# Fitting a nanobody to a DUF3297 family protein

The surface covered by this nanobody (VHH) lay on a DUF3297 family protein from Limnohabitans. It combined a short stretch of helix, parts of strands and several loops, with hydrophobic and charged side chains close together.

The target sequence, possibly one domain of the protein: MTDTTRPELPDHLSIDPRSPHFVAAIFEHDIGIRFNGKERADVEEYCISEGWIKVPAGKTVDRKGNPLMLKLKGKVEAFYK

The starting nanobody: QVQLVESGGGLVQAGGSLRLSCAASGYTSGIKLMGWYRQAPGKERELVAGINIRYGSTYYADSVKGRFTISRDNAKNTVYLQMNSLKPEDTAVYYCAALSGERGFKMYWGQGTQVTVSS

Co-folded model of the target and the binder:
């Protein structure tokens, strides 16, 4: 709250550098994600307009050893911390 | 709260190799991604390579794929960039970056290390 810089948060954001949604805005702010009214610390990708987040599926990995991601549908809010 | 220190830059002839290192300290438990960006004079900073710290999956820009390898040392919070078959167009300041996601999304940057590739 003490940082008054307030550009509009992106609708779609990913922390995966392979994603086209890896956006420089993540570099400039401490951002929180709330899913269905509850803050989550494990969000690696969100889309507000489509209403989903992607979170790691625990220890589950795909055939190449990459973590499997769960896509959870619900109300997504992004906010400054 | 995360400090990144790069090393390993220098002057090398085209076709040569360099190995960059980036050591992370401070609150390293929240780091999800580490990687290397570079910025040549008059150009925008670009992502070169990245690694997911927990799972080890990697990313490479097309311009370096097959020539550069990112890796990590699990015990030391250190990532490396092995740069082979260097070209003059690889000349840039190389920055280590770390993405912390434990209490939000925040990118931390090192001070940069110069890589110069002469023909």
């Amino acid at each position: 709250m003490t940082d008054t810089t307030r550009p509009e948060l992106p609708d779609h954001l990913s922390i995966d550098p392979r994603s086209p949604h890896f956006v420089a805005a993540i570099f400039e702010h401490d951002i929180g994600i709330r899913f269905n009214g509850k803050e989550r610390a494990d969000v690696e990708e969100y889309c507000i307009s489509e209403g989903w987040i992607k979170v790691p599926a625990g220890k589950t990995v795909d055939r190449k050893g990459n973590p499997l991601m769960l896509k959870l549908k619900g109300k997504v809010e992004a906010f400054y911390k | 709260q995360v400090q990144l220190v790069e090393s390993g830059g220098g002057l090398v002839q085209a076709g040569g190799s360099l190995r960059l290192s980036c050591a992370a300290s401070g609150y390293t438990s929240g780091i999800k991604l580490m990687g290397w960006y570079r910025q040549a004079p008059g150009k925008e900073r670009e992502l070169v390579a990245g690694i997911n710290i927990r799972y080890g999956s990697t990313y490479y820009a097309d311009s370096v794929k097959g020539r550069f390898t990112i890796s990590r040392d699990n015990a030391k919070n250190t990532v490396y960039l092995q740069m082979n078959s260097l070209k003059p167009e690889d000349t840039a300041v190389y920055y280590c970056a770390a993405l912390s996601g434990e209490r939000g999304f925040k990118m931390y940057w090192g001070q940069g290390t110069q890589v110069t590739v002469s023909s």

All structures and outcomes here were computed, and none was checked by experiment. Positions are numbered sequentially along each chain, not by an antibody scheme. Each round changed the parent sequence, meaning the best design so far. Changed positions always belong to the binder.

## Round 1

Changing F to V at position 105, in CDR3, was predicted to be tolerated, with no gain to carry forward. Neither the starting design nor the variant could be placed reliably on the target, so the smaller side chain had no contacts to judge.

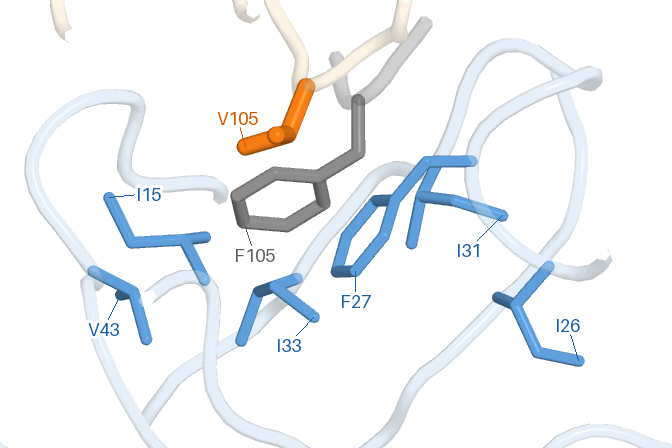
F to V at position 105, with the old side chain gray, the new one orange, and target residues including I15, F27 and V43 blue. Dashes in these pictures mark polar contacts in a single prediction; the description keeps to bonds found in a majority of the models.

## Round 2

With K to N at position 32 (CDR1) and G to E at position 104 (CDR3), computed binding went down, and both were dropped. The pair made the binder more negative, but the pose remained uncertain and offered no structural explanation.

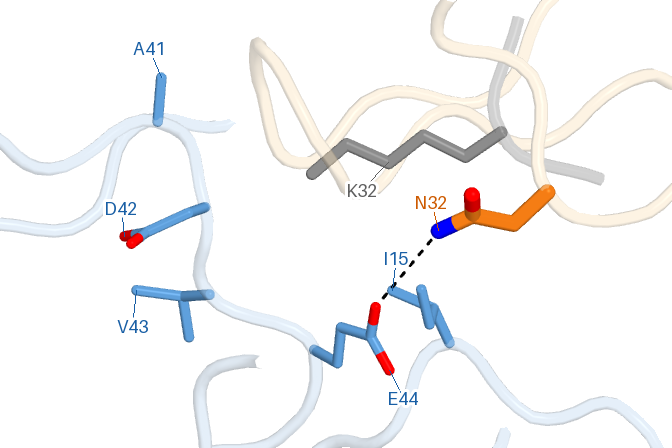
K to N at position 32, with target I15, A41 and E44.

## Round 3

L to I at position 33 (CDR1), together with F to M at position 105, left computed binding about level. Both positions stayed hydrophobic, and there was still no dependable pose. The parent sequence stood.

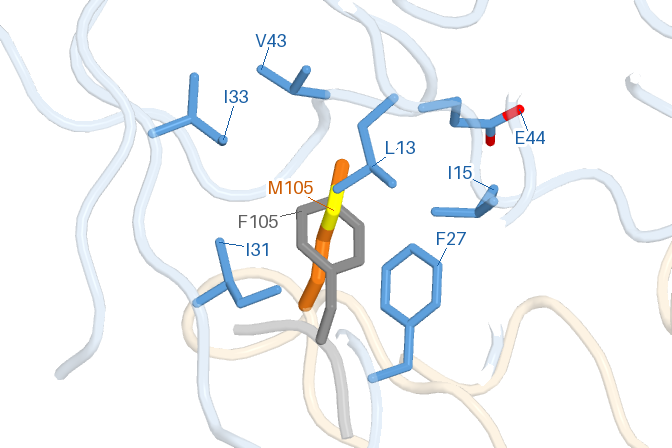
F to M at position 105, with target I15, F27 and I31.

## Round 4

On its own, F to M at position 105 was predicted to be tolerated. This time a pose emerged: the flexible methionine lay against the target's hydrophobic I15, F27 and V43, and its backbone hydrogen-bonded to that of target I31. These contacts brought no predicted advantage, and the change was not kept.

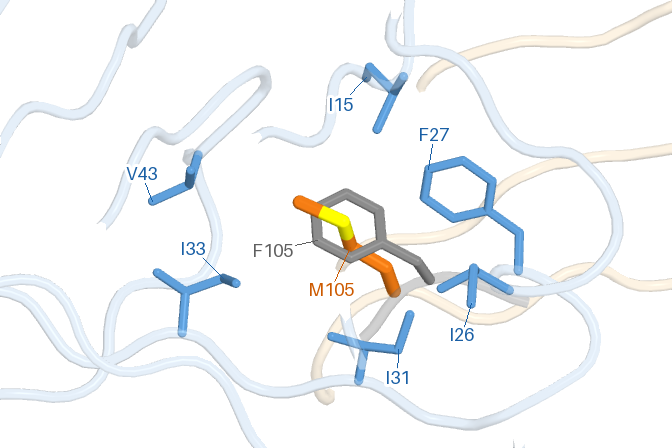
F to M at position 105, with target I15, F27, I31 and V43.

## Round 5

Y to R at position 59, in CDR2, made little difference to computed binding and was set aside. The binder's placement was unresolved with either the ring or the positive charge.

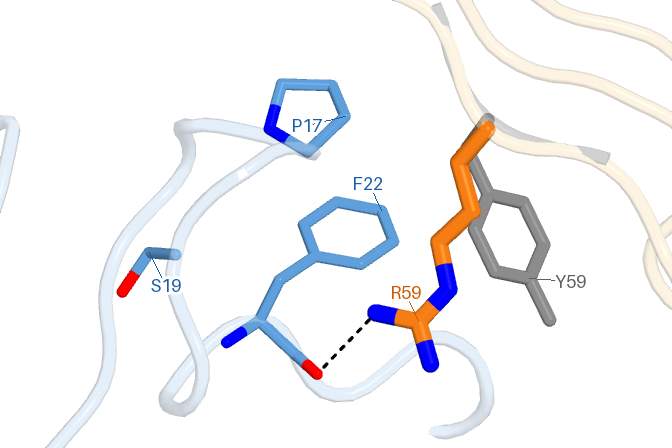
Y to R at position 59, with target P17, S19 and F22 and the old binder laid onto the new pose.

## Round 6

Y to R at position 55 (CDR2), R to K at position 103 and G to T at position 104 (both CDR3) were predicted to be tolerated as a group. No trustworthy contacts appeared, and the starting design remained the parent sequence.

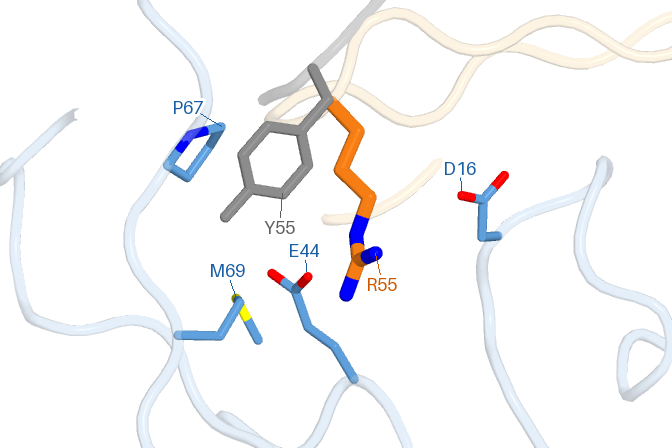
Y to R at position 55, with target D16, E44 and P67 and the old binder laid onto the new pose.

## Round 7

Computed binding went up with T to Y at position 58 (CDR2) and M to L at position 107 (CDR3), and both were carried forward. The binder now had a defined pose. Its L107 rested on target F27 and shared a backbone hydrogen bond with it, while its Y58 only grazed target R18. Leucine suits an aromatic neighbour and had the fuller contact, but neither change was tested alone.

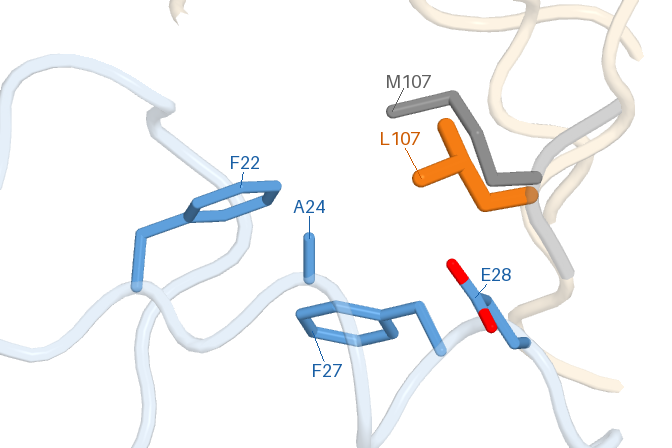
M to L at position 107, with target F22, A24, F27 and E28.

## Round 8

L to H at position 33 gave what was expected to be a much stronger binder, and it became the parent sequence. Histidine lay against target P17 just as leucine had, while the binder's Y55 gained a hydrogen bond to the backbone of target G58. A flat, polar ring may have seated the loops better, though the local contacts did not explain so large a gain.

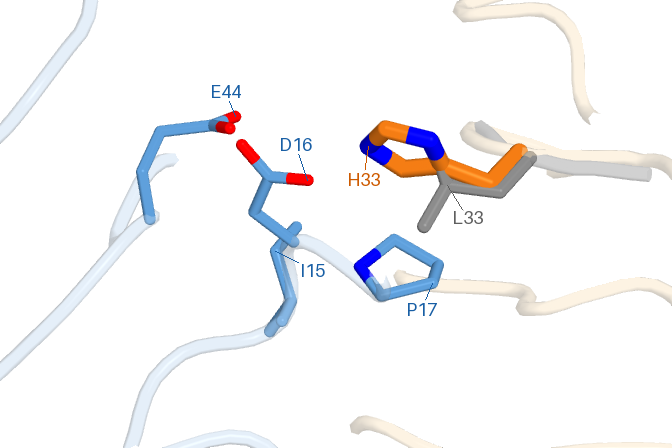
L to H at position 33, with target I15, D16, P17 and E44.

## Round 9

K to R at position 32 with Y to D at position 59 was predicted to be severely damaging, and the pair was discarded. Arginine kept lysine's hydrogen bond to the backbone of target A41 and added a salt bridge to target E44, but no longer leaned on target I15. Aspartate still met target R18, yet lost tyrosine's contact with target P17. The lost packing plausibly outweighed the new charge pair.

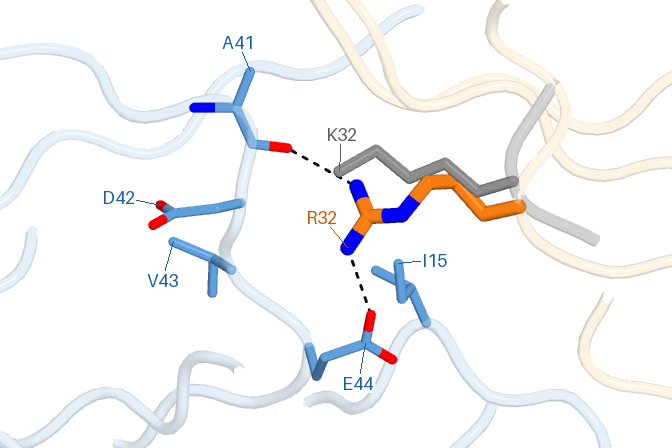
K to R at position 32, with target I15, A41 and E44.

## Round 10

Computed binding fell sharply with L to E at position 99, in CDR3, so leucine stayed. It had sat against target I15 and F27. Glutamate lost F27 and brought a negative charge near target E44, probably a poor fit on both grounds. Despite some new contacts elsewhere, the binder's H33 left target P17, and its F105 lost the backbone bond to target I31.

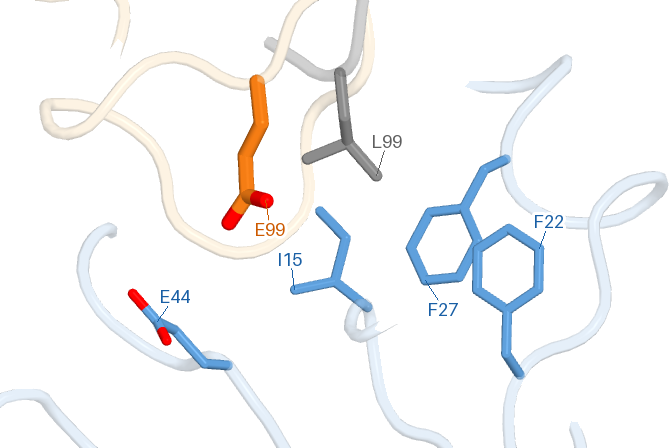
L to E at position 99, with target I15, F27 and E44.

## Round 11

H to L at position 33 and Y to G at position 55 yielded a much weaker predicted binder, which was not kept. Tyrosine had covered target K59, V61 and P67 and bonded to the backbone of target G58. Glycine, lacking a side chain, merely brushed target N66 and P67. Leucine touched target I15 and P17, but it undid the gain of round 8, so both changes may have contributed.

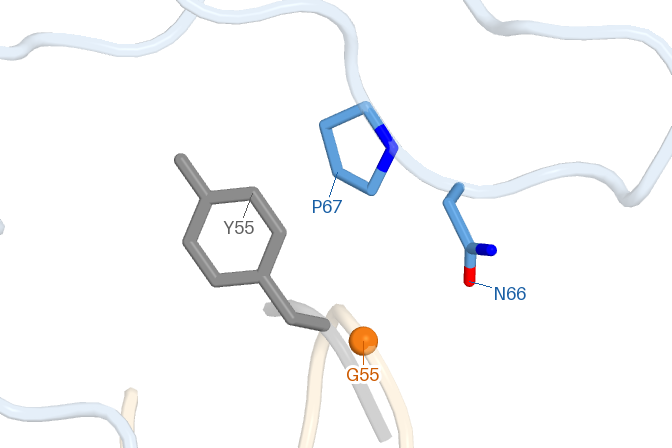
Y to G at position 55, with target N66 and P67 and the old binder laid onto the new pose.

## Round 12

Y to M at position 55, G to Q at position 104 and K to Q at position 106 (CDR3) drove computed binding far down, and all were dropped. No reliable pose survived. In the parent sequence, Y55 had spread across a target loop, G104 had skimmed target D30, I31 and K81, and K106 had touched target D30 and bonded to the backbone of target E28. The loss could not be traced to one change.

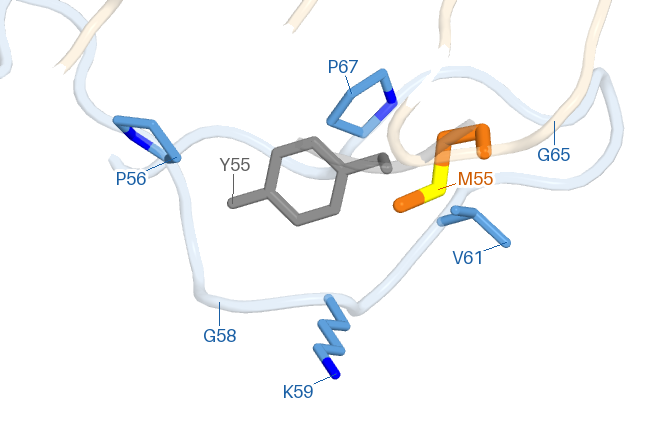
Y to M at position 55, with target G58, K59, V61 and P67.

## Round 13

F to V at position 105, K to Y at position 106 and L to I at position 107 were together predicted to be highly damaging, and the parent sequence was retained. The pose again became uncertain. The binder's F105 had filled a hydrophobic patch formed by target I15, F27, I31, I33, A41 and V43, with L107 nearby on target A24 and F27. Valine may have been too small for that patch, a cost that round 1, lacking a pose, could have hidden. The other changes were possible causes too.

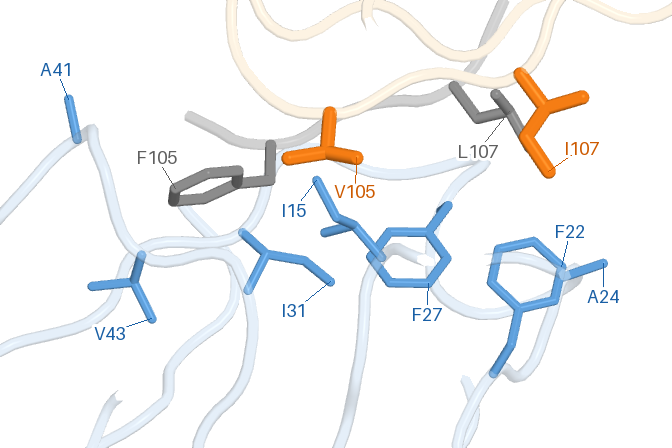
F to V at position 105 and L to I at position 107, with target I15, A24, F27 and V43.

## Round 14

S to H at position 57, in CDR2, was predicted to be tolerated but was not adopted. Serine's hydrogen bond to the backbone of target G65 gave way to glancing contacts with target R18 and G65, suggesting that the bond contributed little.

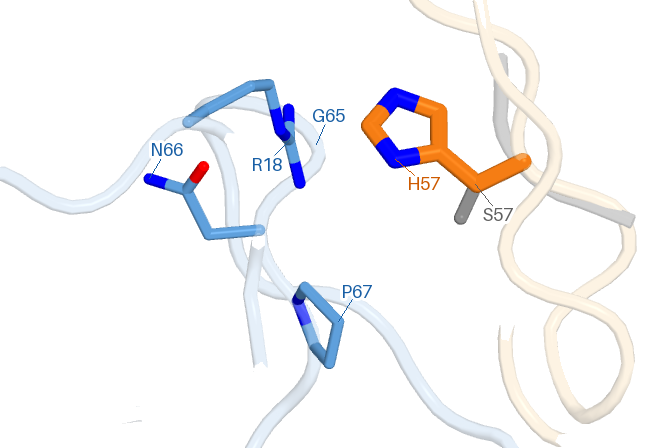
S to H at position 57, with target R18, G65 and P67.

## Round 15

G to Q at position 101 (CDR3) with F to Y at position 105 was predicted to be advantageous, and both entered the parent sequence. Glutamine settled against target A41, which glycine had hardly reached. Tyrosine kept most of phenylalanine's packing and the backbone bond to target I31, while adding hydrogen bonds to the backbone of target A41, D42 and V43. Its hydroxyl seemed suited to the patch's polar rim, although this round could not divide the credit.

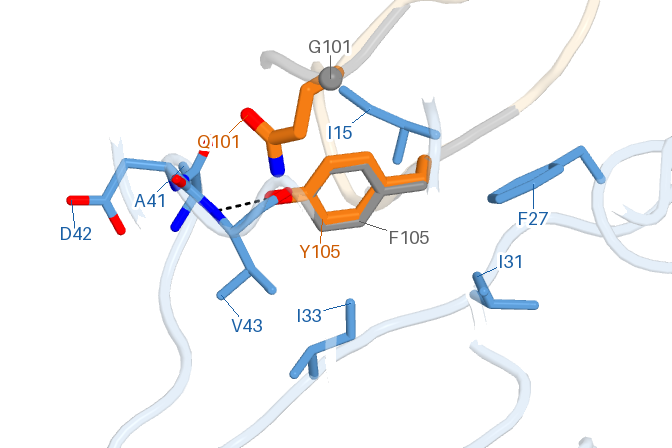
F to Y at position 105 and G to Q at position 101, with target F27, A41, D42 and V43.

## Round 16

The variant with R to Q at position 103, G to F at position 104 and Y to H at position 105 was expected to be a weaker binder and was passed over. Glutamine bonded to target K81 but gave up arginine's salt bridge to target D30, which the binder's K106 took up. The new F104 reached into the hydrophobic patch, while H105 lost tyrosine's contacts with target I31, I33 and A41. The added ring apparently did not make up for these losses.

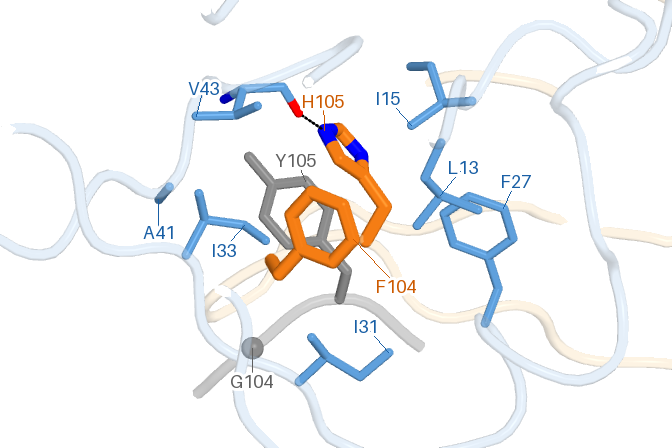
Y to H at position 105 and G to F at position 104, with target L13, F27, I33 and V43.

## Round 17

Computed binding went down steeply with Y to T at position 59 and L to V at position 107, and neither was kept. Threonine held on to target R18 but lost P17, as aspartate had in round 9. Valine stayed on target F27 but lost A24, and the binder's R54 lost its bond to the backbone of target G58. Shrinking both side chains probably left the interface less well filled.

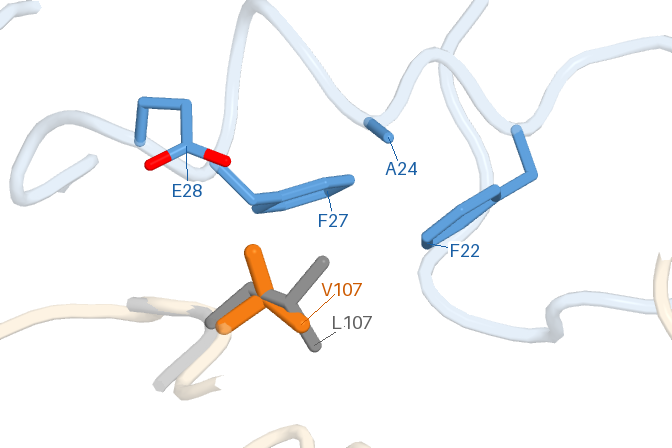
L to V at position 107, with target A24, F27 and E28.

## Round 18

N to R at position 52 (CDR2), Y to F at position 55 and L to I at position 107 raised computed binding, and all were carried forward. Asparagine had scarcely met target P67, whereas arginine lay against it and formed a salt bridge with target D16. Phenylalanine gave up target T60 and a hydrogen bond to the backbone of target L68, but added hydrophobic contact with target P56 and M69. Isoleucine stayed on target F27 and exchanged A24 for E28, so losing A24 was not necessarily costly. No single change could claim the gain.

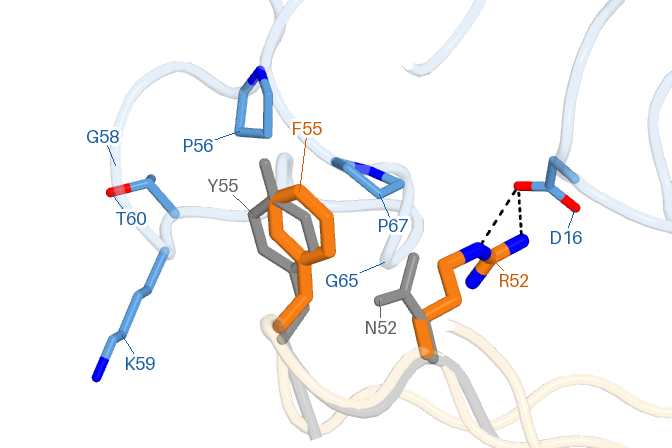
Y to F at position 55 and N to R at position 52, with target D16, P56, K59 and P67.

## Round 19

Y to F at position 105 was predicted to be very damaging, and tyrosine stayed. The ring still occupied the hydrophobic patch, but the hydrogen bonds to the backbone of target A41 and V43 vanished. The binder's Y60 and G104 also lost bonds to target R18 and D30, respectively. Since only the hydroxyl had been removed, it probably anchored the loop and contributed to the gain in round 15.

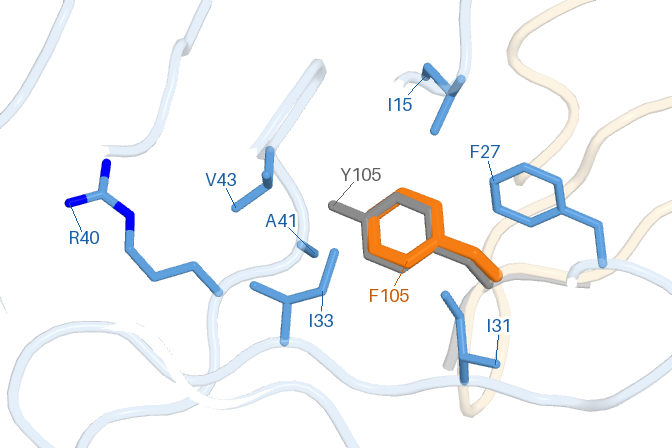
Y to F at position 105, with target I15, F27, A41 and V43.

## What this target wants from a binder

The best design came from round 18. It had a confidently modelled interface and was expected to bind far more strongly than the start.

Its sequence: QVQLVESGGGLVQAGGSLRLSCAASGYTSGIKHMGWYRQAPGKERELVAGIRIRFGSYYYADSVKGRFTISRDNAKNTVYLQMNSLKPEDTAVYYCAALSQERGYKIYWGQGTQVTVSS

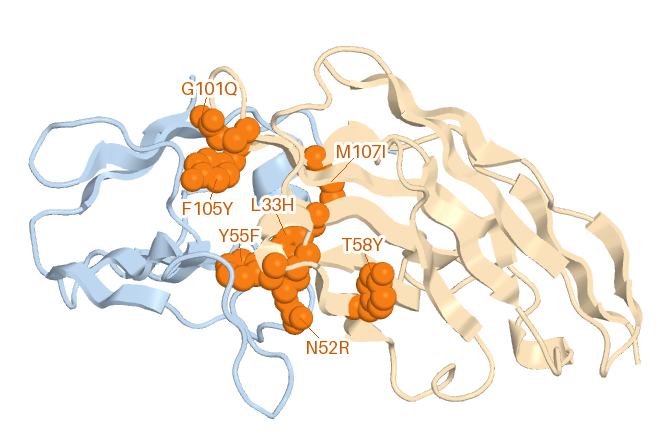
The whole final complex, with the target pale blue, the binder pale orange and side chains that differ from the start as orange spheres.

The predictions favored a well-filled hydrophobic patch around target I15 and F27, with hydrogen bonds to the neighbouring backbone. The clearest preferences in the binder were tyrosine at 105, supplying both a ring and a hydroxyl, leucine over glutamate at 99, and histidine over leucine at 33, beside target P17.

Evidence from combined changes was less certain. It favored leucine or isoleucine at binder position 107 against target F27, an aromatic ring at 55 against target V61 and P67, and tyrosine at 59 across target P17 and R18. The binder's R52 and R103 paired with target D16 and D30, while its K32 and Q101 met target A41.

The predictions argued against putting negative charge near target E44, removing the hydroxyl at binder position 105, and shrinking the side chains at 55 or 59. Even a new salt bridge did not rescue designs that had given up packing.